Researcher: The target is the ferrous iron transporter FeoA-like domain-containing protein from Gammaproteobacteria: MRLAQCQNGQIAQITHLDGDVNMKMRLVNLGFHTNSVVELIMSRGNNLVVTVDGSRFALDKDIAELISVERLA

The starting nanobody, numbered sequentially, is: EVQLLESGGGEVQPGGSLRLSCAASGFTFSKSPMSWYRQAPGKQREWVSTILSNGFTMIAESVKGRFTISRDNAKNTLYLQMSSLRAEDTAVYYCAKMRKRGGILDLDSPEYWGQGTLVTVKP

Backbone model:
């Protein structure tokens, strides 16, 4: 499933990243790498607020569509 | 040089209202996401609200329904309308310039901070 499809409060693990090499490297450098655990805090309009490694991010929805996850809980 | 100057803080009774302002200069205000943060005595600085350059807003759950962030791009000014104030809202409030890179905004690492304005809600 895609990160953008998670429910509020859902904890998930990243399975793979799409997009070009530069975008993937940026995501990895911020903590969004394969096997990272992310939590979706809220989804609102075209934006998601998530946490990864204790840091909070606001992602555009098209960025969240690049992140594939598997539900952990 | 980026400058952020908050104003509008003061003392208020519980249930009262205040409007904070942040005068911005040294960057293209209309293209920058902007945020409010606050720091109560003895606590860590916490995120309050963010407004994106396109006008979309995000707000912390603790102040949802009571605080409203807004911006006036013609005046390079960020606002926070606070209502239904409580003693727990007593804090120094900070204006912050955010950076959004490639559709990603780090809510824990603002680019620049203002000096802060004190809001005191009497017990």
């Amino acid at each position: 499933m895609r990160l953008a499809q998670c429910q509020n409060g859902q904890i998930a693990q990243i399975t793979h990243l799409d997009g070009d090499v530069n975008m993937k490297m940026r995501l990895v450098n911020l903590g969004f790498h394969t096997n990272s655990v992310v939590e979706l805090i809220m989804s609102r309009g075209n934006n998601l607020v998530v946490t990864v490694d204790g840091s909070r991010f606001a992602l555009d929805k098209d960025i969240a569509e690049l992140i594939s996850v598997e539900r952990l809980a | 040089e980026v400058q952020l100057l908050e104003s509008g803080g003061g003392e208020v009774q519980p249930g009262g209202s205040l409007r904070l302002s942040c005068a911005a200069s040294g960057f293209t205000f209309s293209k920058s996401p902007m945020s409010w943060y606050r720091q109560a005595p003895g606590k860590q600085r916490e995120w309050v609200s963010t407004i994106l350059s396109n006008g979309f807003t995000m707000i912390a759950e603790s102040v949802k329904g009571r605080f409203t962030i807004s911006r006036d791009n013609a005046k390079n000014t960020l606002y926070l309308q606070m209502s239904s104030l409580r003693a727990e809202d007593t804090a120094v409030y900070y204006c912050a310039k955010m950076r959004k890179r490639g559709g990603i905004l780090d809510l824990d690492s603002p680019e620049y901070w203002g000096q802060g304005t004190l809001v005191t809600v009497k017990p």

Modeller: All structures and binding effects here are computed predictions, not laboratory measurements.

Researcher: The binder's K100, in CDR3, forms a salt bridge with target D60. How is binding affected by K100Y?

Modeller: Negatively, in the prediction, so K100 stays. The variant cannot be placed confidently on the target, possibly because tyrosine lacks the positive charge that pairs with D60.

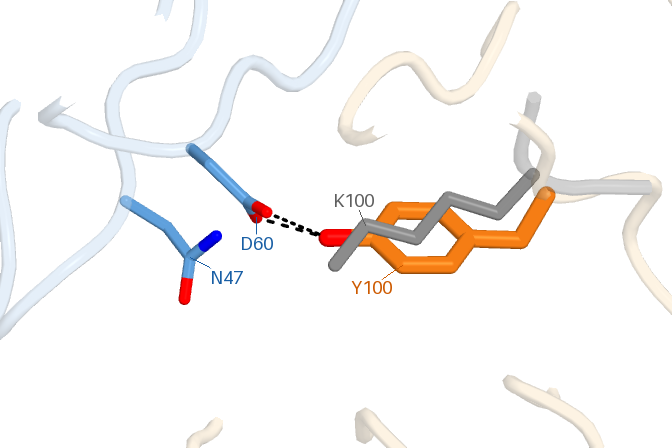
K100Y is shown with the old side chain gray, the new one orange, and target N47 and D60 blue. Throughout, dashed lines are the polar contacts of just the one model drawn; some don't hold up in repeat predictions, and the text doesn't count them.

Researcher: The binder's M58, in CDR2, rests against target A58. Does M58A strengthen or weaken the complex?

Modeller: It greatly strengthens the modelled complex, giving the best design so far. Alanine only grazes target M42 and V49, but binder N54 now hydrogen-bonds to target N47, and binder F56 meets target M42 and R44. Framework K64 also loses its like-charge encounter with R44. Removing bulk probably lets CDR2 settle against the target's strands.

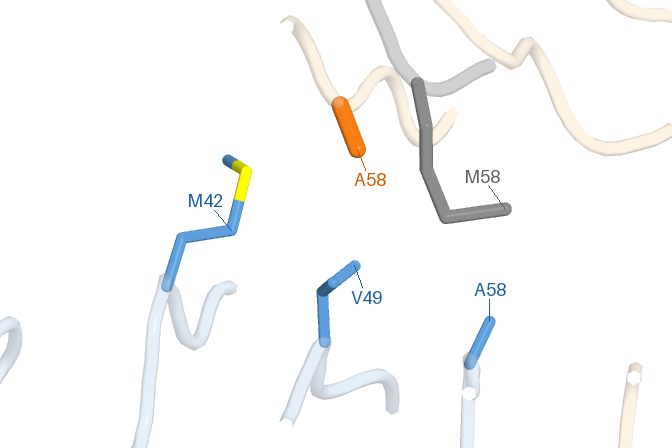
M58A is shown with target M42, V49 and A58.

Researcher: In CDR2, L52 lies against target N47. If L52N were the only difference from the best design so far, would binding remain the same?

Modeller: No, predicted binding would fall sharply. Asparagine hydrogen-bonds to N47, but binder N54 loses its own bond there, binder F56 leaves target M42, and binder R101 loses a backbone hydrogen bond to target R26. The new polar contact seems to displace a better arrangement.

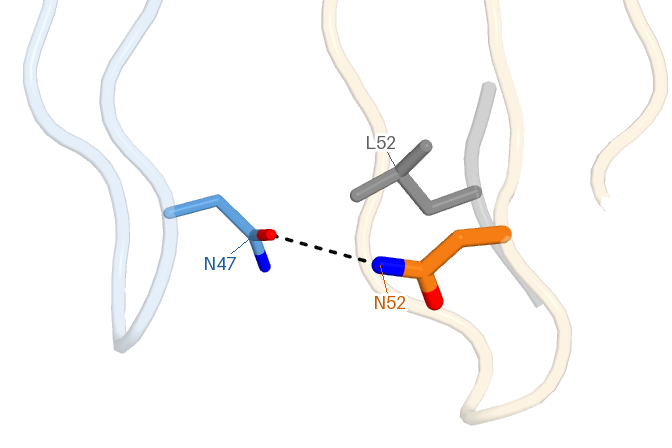
L52N is shown beside target N47.

Researcher: Does L52G, removing that side chain from target N47 altogether, make the binder stickier?

Modeller: No, it is predicted to be less sticky. Glycine makes no lasting contact, and binder F56 comes away from target M42 and R44. Leucine, which stays, may help position the loop.

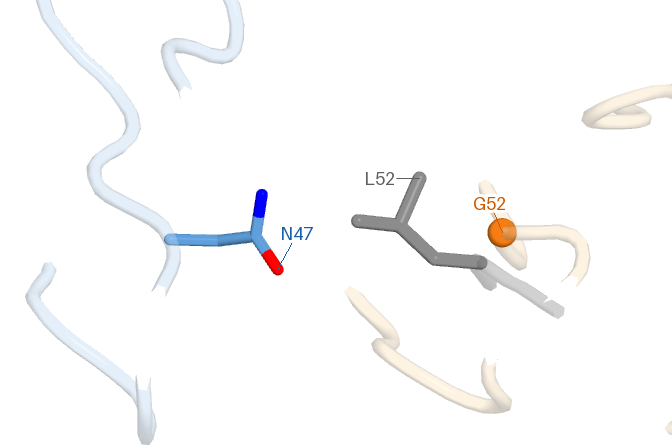
L52G is shown beside target N47.

Researcher: In CDR3, G102 only brushes target M23, R26 and I63. Does G102M undermine what the best design so far does well?

Modeller: No, it builds on it in the prediction and is carried forward. Methionine lies along target N22, M23 and R26, while binder I104 gains contact with target L27. A long, flexible side chain probably covers helix surface that glycine leaves bare.

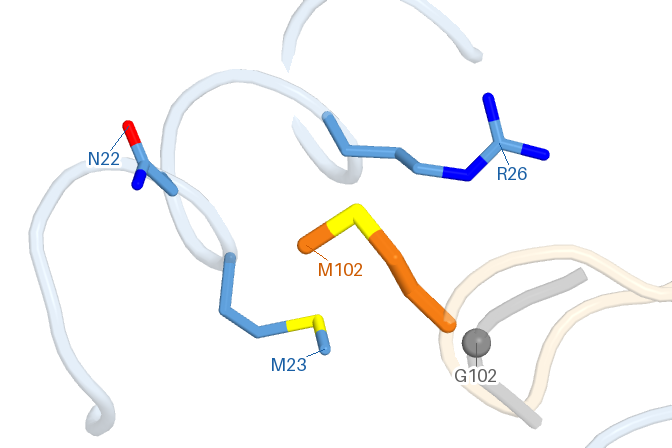
G102M is shown with target N22, M23 and R26.

Researcher: The binder's L105 sits against target A58, and their backbones share a hydrogen bond. How is binding affected by L105G?

Modeller: Very negatively, as modelled, and no reliable binding arrangement emerges. Glycine could still form that bond, so the likely costs are lost side-chain contact and a floppier CDR3.

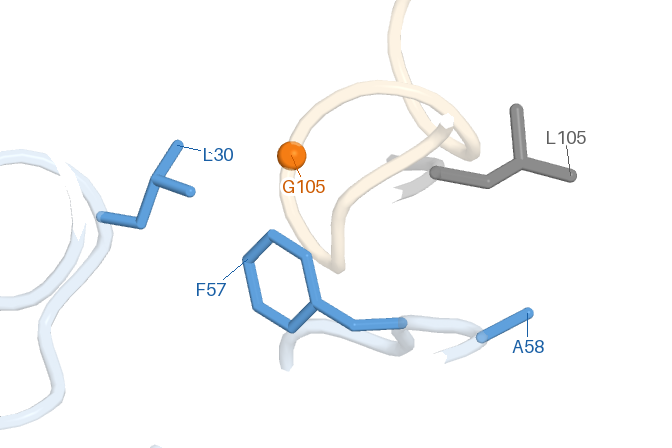
L105G is laid onto the earlier design's pose, with target L30, F57 and A58.

Researcher: The binder's R101 touches target R26 and makes a backbone hydrogen bond to it, although both are positive. Does R101Q strengthen or weaken the complex?

Modeller: Neither, by the prediction, so R101 stays. Glutamine hardly reaches R26, and relief from repulsion may offset the lost contact.

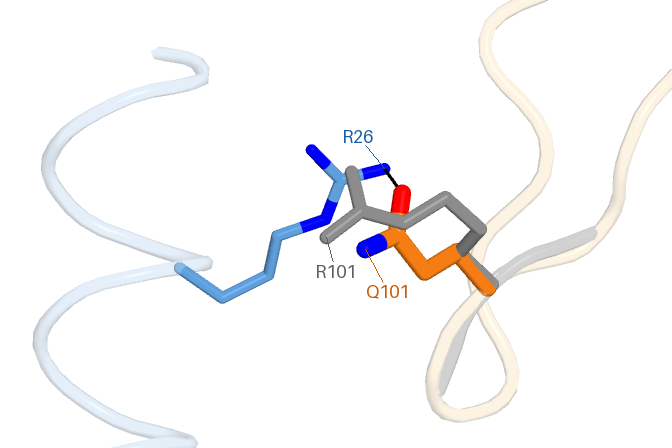
R101Q is shown beside target R26.

Researcher: Binder M102 covers target N22, M23 and R26, while binder I104 nestles among target L27, L30, L59 and I63. If M102T and I104T were the only differences, would binding remain the same?

Modeller: No, it would be expected to drop steeply. Of those partners, T102 keeps only R26, and T104 keeps L30 and L59. Threonine is probably too short and polar for this largely greasy surface, though this round cannot divide the blame.

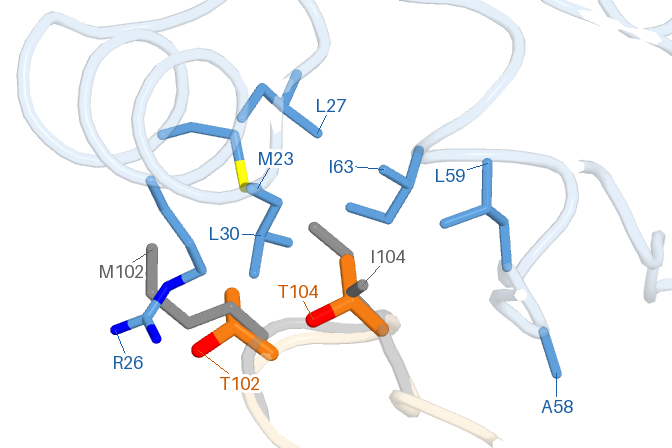
M102T and I104T are shown with target residues including R26, L30 and L59.

Researcher: In CDR2, I59 has no stable target contact. Does I59Y, together with I104W in that same hydrophobic patch, make the binder stickier?

Modeller: No, far less sticky in the model. Y59 skims target M42. W104 touches target L30 and F57 but gives up L27, L59 and I63, and binder M102 loses target M23. Tryptophan may be too bulky, but neither mutation is tested alone.

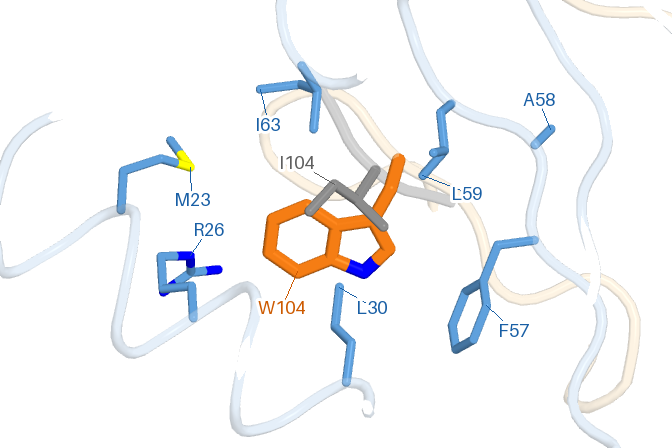
I104W is shown with target residues including L30, F57, L59 and I63.

Researcher: Binder L52 leans on target N47, and binder R101 on target R26. Do L52T and R101A together undermine the best design so far?

Modeller: Yes, predicted binding suffers badly. T52 holds no steady contact, A101 scarcely meets R26, and binder N54 loses its bond to N47. The other losses at position 52 make L52T the likelier cause, without proving it.

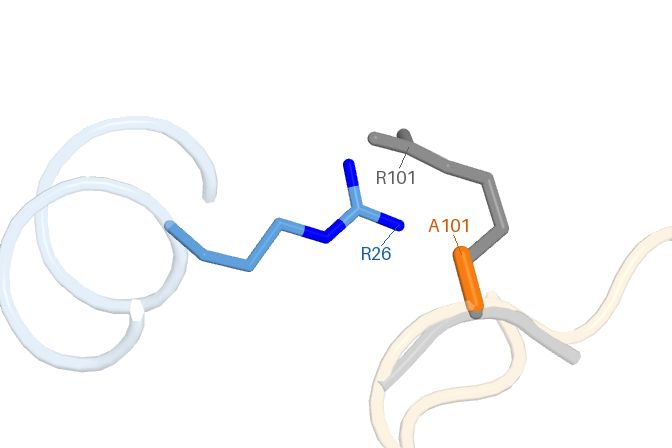
R101A is shown beside target R26.

Researcher: The binder's A58 lightly touches target M42 and V49. How is binding affected by A58L?

Modeller: Negatively, the model suggests. Leucine presses on V49, but binder F56 loses that contact, and binder N54 loses its bond to target N47. Like methionine, leucine seems to crowd its CDR2 neighbours.

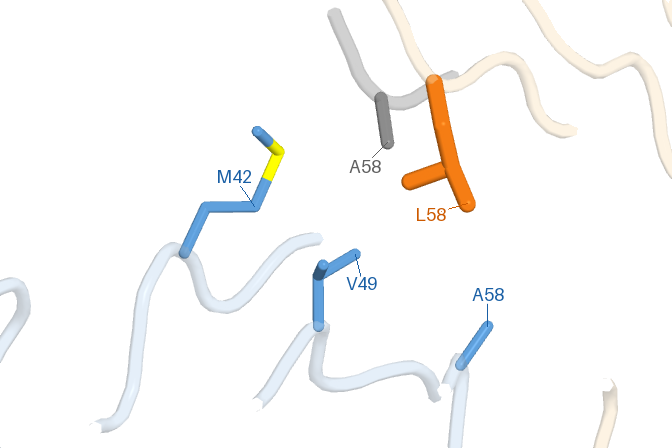
A58L is shown with target M42, V49 and A58.

Researcher: Back at binder R101, which lies against target R26, does R101Y strengthen or weaken the complex?

Modeller: It does neither in the prediction and is not kept. Tyrosine still rests on R26, without the backbone hydrogen bond or the repulsion, changes that may cancel.

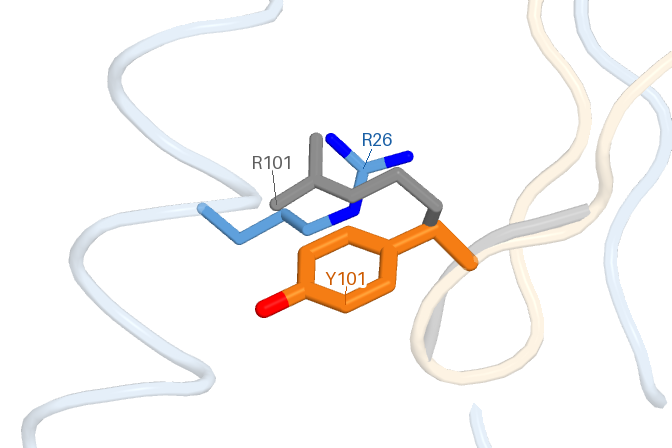
R101Y is shown beside target R26.

Researcher: In CDR2, F56 spans target M42, R44, N47 and V49. With F56P as the only difference, would binding remain the same?

Modeller: No, computed binding would decrease greatly. Proline just brushes N47, and binder N54 loses its bond there. The broad aromatic ring probably anchors CDR2, and proline may also distort the loop.

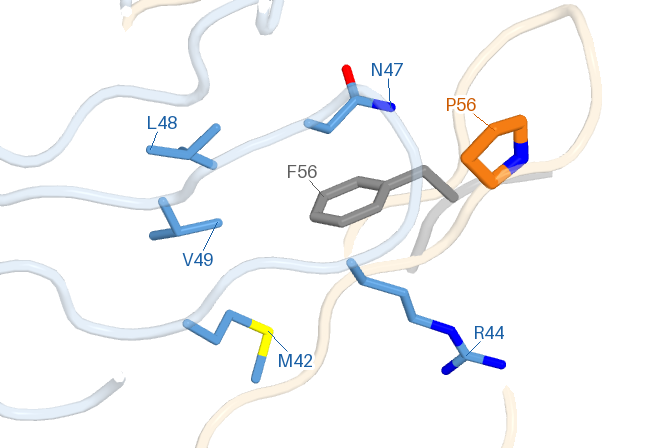
F56P is shown with target M42, R44, N47, L48 and V49.

Researcher: Binder M102 reaches target N22, M23 and R26. Does M102I make the binder stickier?

Modeller: No, it is predicted to be much less sticky. Isoleucine keeps M23 and R26 but misses N22. Its shorter, branched shape may fit poorly, although that lost contact hardly explains so large a drop.

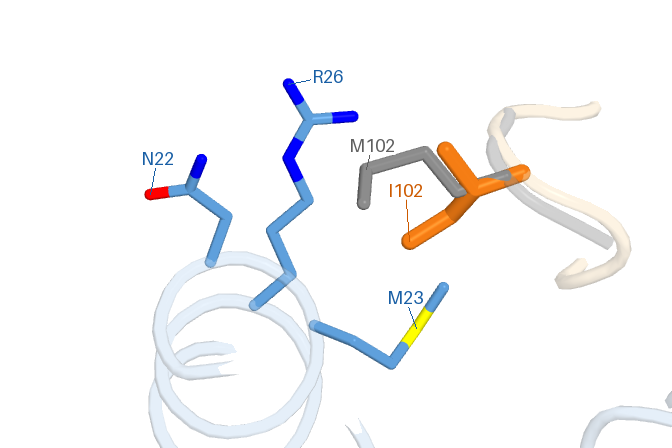
M102I is shown with target N22, M23 and R26.

Researcher: In CDR3, L107 contacts target R56 and F57, bonding backbone to backbone with R56. Does L107P undermine the best design so far?

Modeller: Yes, severely, according to the model, which finds no trustworthy placement. Proline lacks the backbone amide hydrogen and restricts the chain, so it probably disrupts pairing with the target's strand.

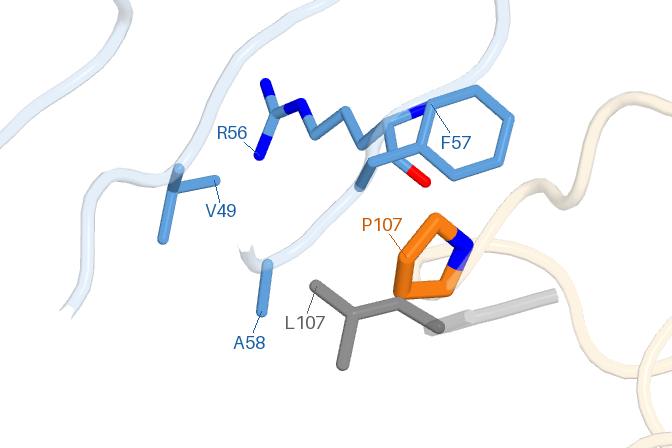
L107P is shown with target V49, R56, F57 and A58.

Researcher: Binder R101 faces the like-charged target R26, and binder L105 rests on and bonds to target A58. How is binding affected by R101E with L105V?

Modeller: Positively, in the prediction, making this the best design so far. E101 forms a salt bridge with R26, and V105 keeps the backbone bond. Binder L107 gains target A58, and binder T57 gains hydrogen bonds to target R44. Turning repulsion into attraction plausibly helps, but this round cannot separate the mutations.

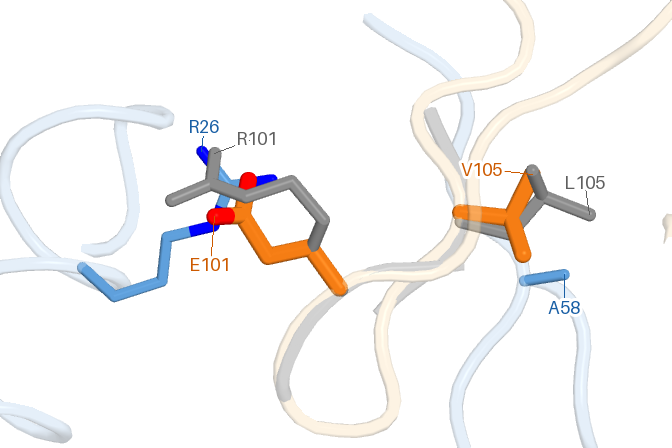
R101E and L105V are shown with target R26 and A58.

Researcher: In CDR2, T57 now hydrogen-bonds to target R44. Does T57I strengthen or weaken the complex?

Modeller: Neither, as computed, so T57 stays. Isoleucine loses those bonds and merely grazes target M42, suggesting that they contribute little.

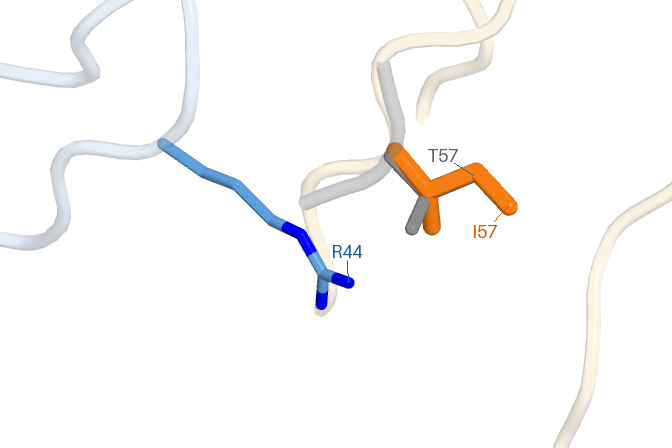
T57I is shown beside target R44.

Researcher: Binder V105 pairs its backbone with target A58. If the reversal V105L were the only difference, would binding remain the same?

Modeller: No, predicted binding would decrease, so valine itself helps alongside E101. Leucine keeps the backbone bond and binder I104 regains target L27, but binder L107 loses target A58. Valine's compact shape and preference for strands may suit this pairing.

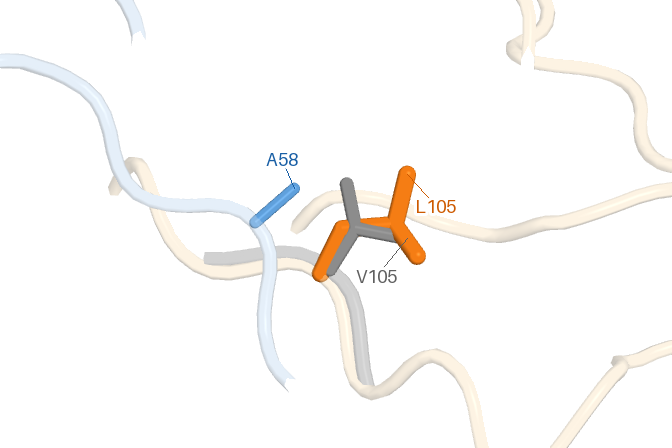
V105L is shown beside target A58.

Researcher: In CDR3, D106 sits against target F57. Does D106E make the binder stickier?

Modeller: No, about equally sticky in the model, so D106 stays. Glutamate keeps F57, reaches target L30 and forms a salt bridge with target R26, while binder T57 loses its bonds to target R44. The contacts do not clearly explain why nothing is gained.

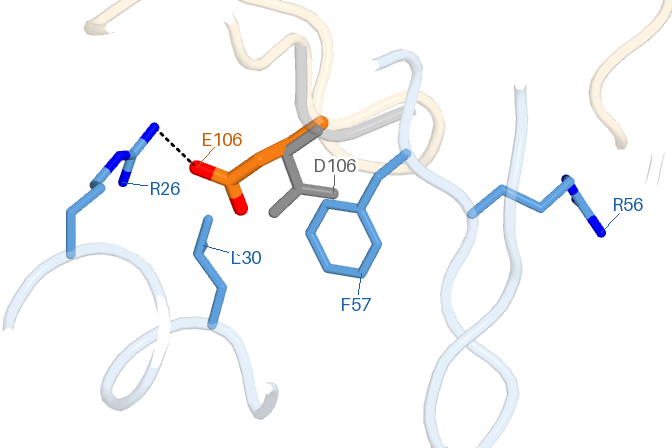
D106E is shown with target R26, L30, R56 and F57.

Researcher: Which design is best overall?

Modeller: The one carrying M58A, R101E, G102M and L105V, which has a confidently modelled interface and is predicted to bind far better than the start: EVQLLESGGGEVQPGGSLRLSCAASGFTFSKSPMSWYRQAPGKQREWVSTILSNGFTAIAESVKGRFTISRDNAKNTLYLQMSSLRAEDTAVYYCAKMRKEMGIVDLDSPEYWGQGTLVTVKP

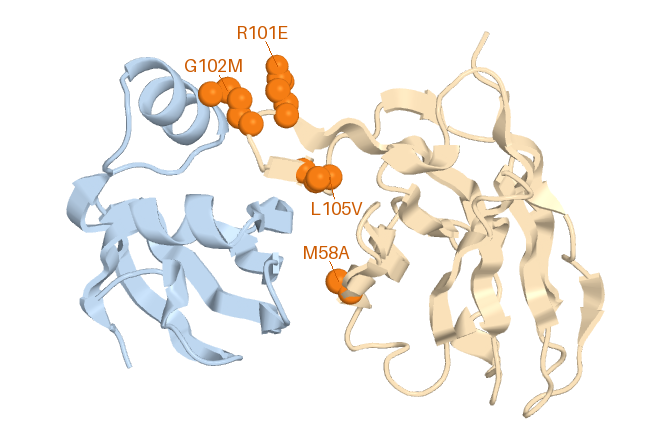
The final complex is shown with the target pale blue, the binder pale orange, and side chains that differ from the start as orange spheres.

Researcher: What does this target want from a binder?

Modeller: The predictions favor a CDR3 that pairs with the target's strand, through backbone bonds from binder G103, V105 and L107 to target D60, A58 and R56. They prefer valine to leucine at 105, and disfavor glycine there and proline at 107.

Around that backbone, they favor lysine at 100 for target D60, a long methionine at 102 against the helix, and probably a medium hydrophobic residue like isoleucine at 104. Position 101 is more tolerant, with glutamate a plausible partner for target R26.

In CDR2, they favor leucine at 52 over asparagine or glycine, aromatic F56 over proline, and a small residue at 58, where bulk appears to keep binder N54 and F56 from their partners.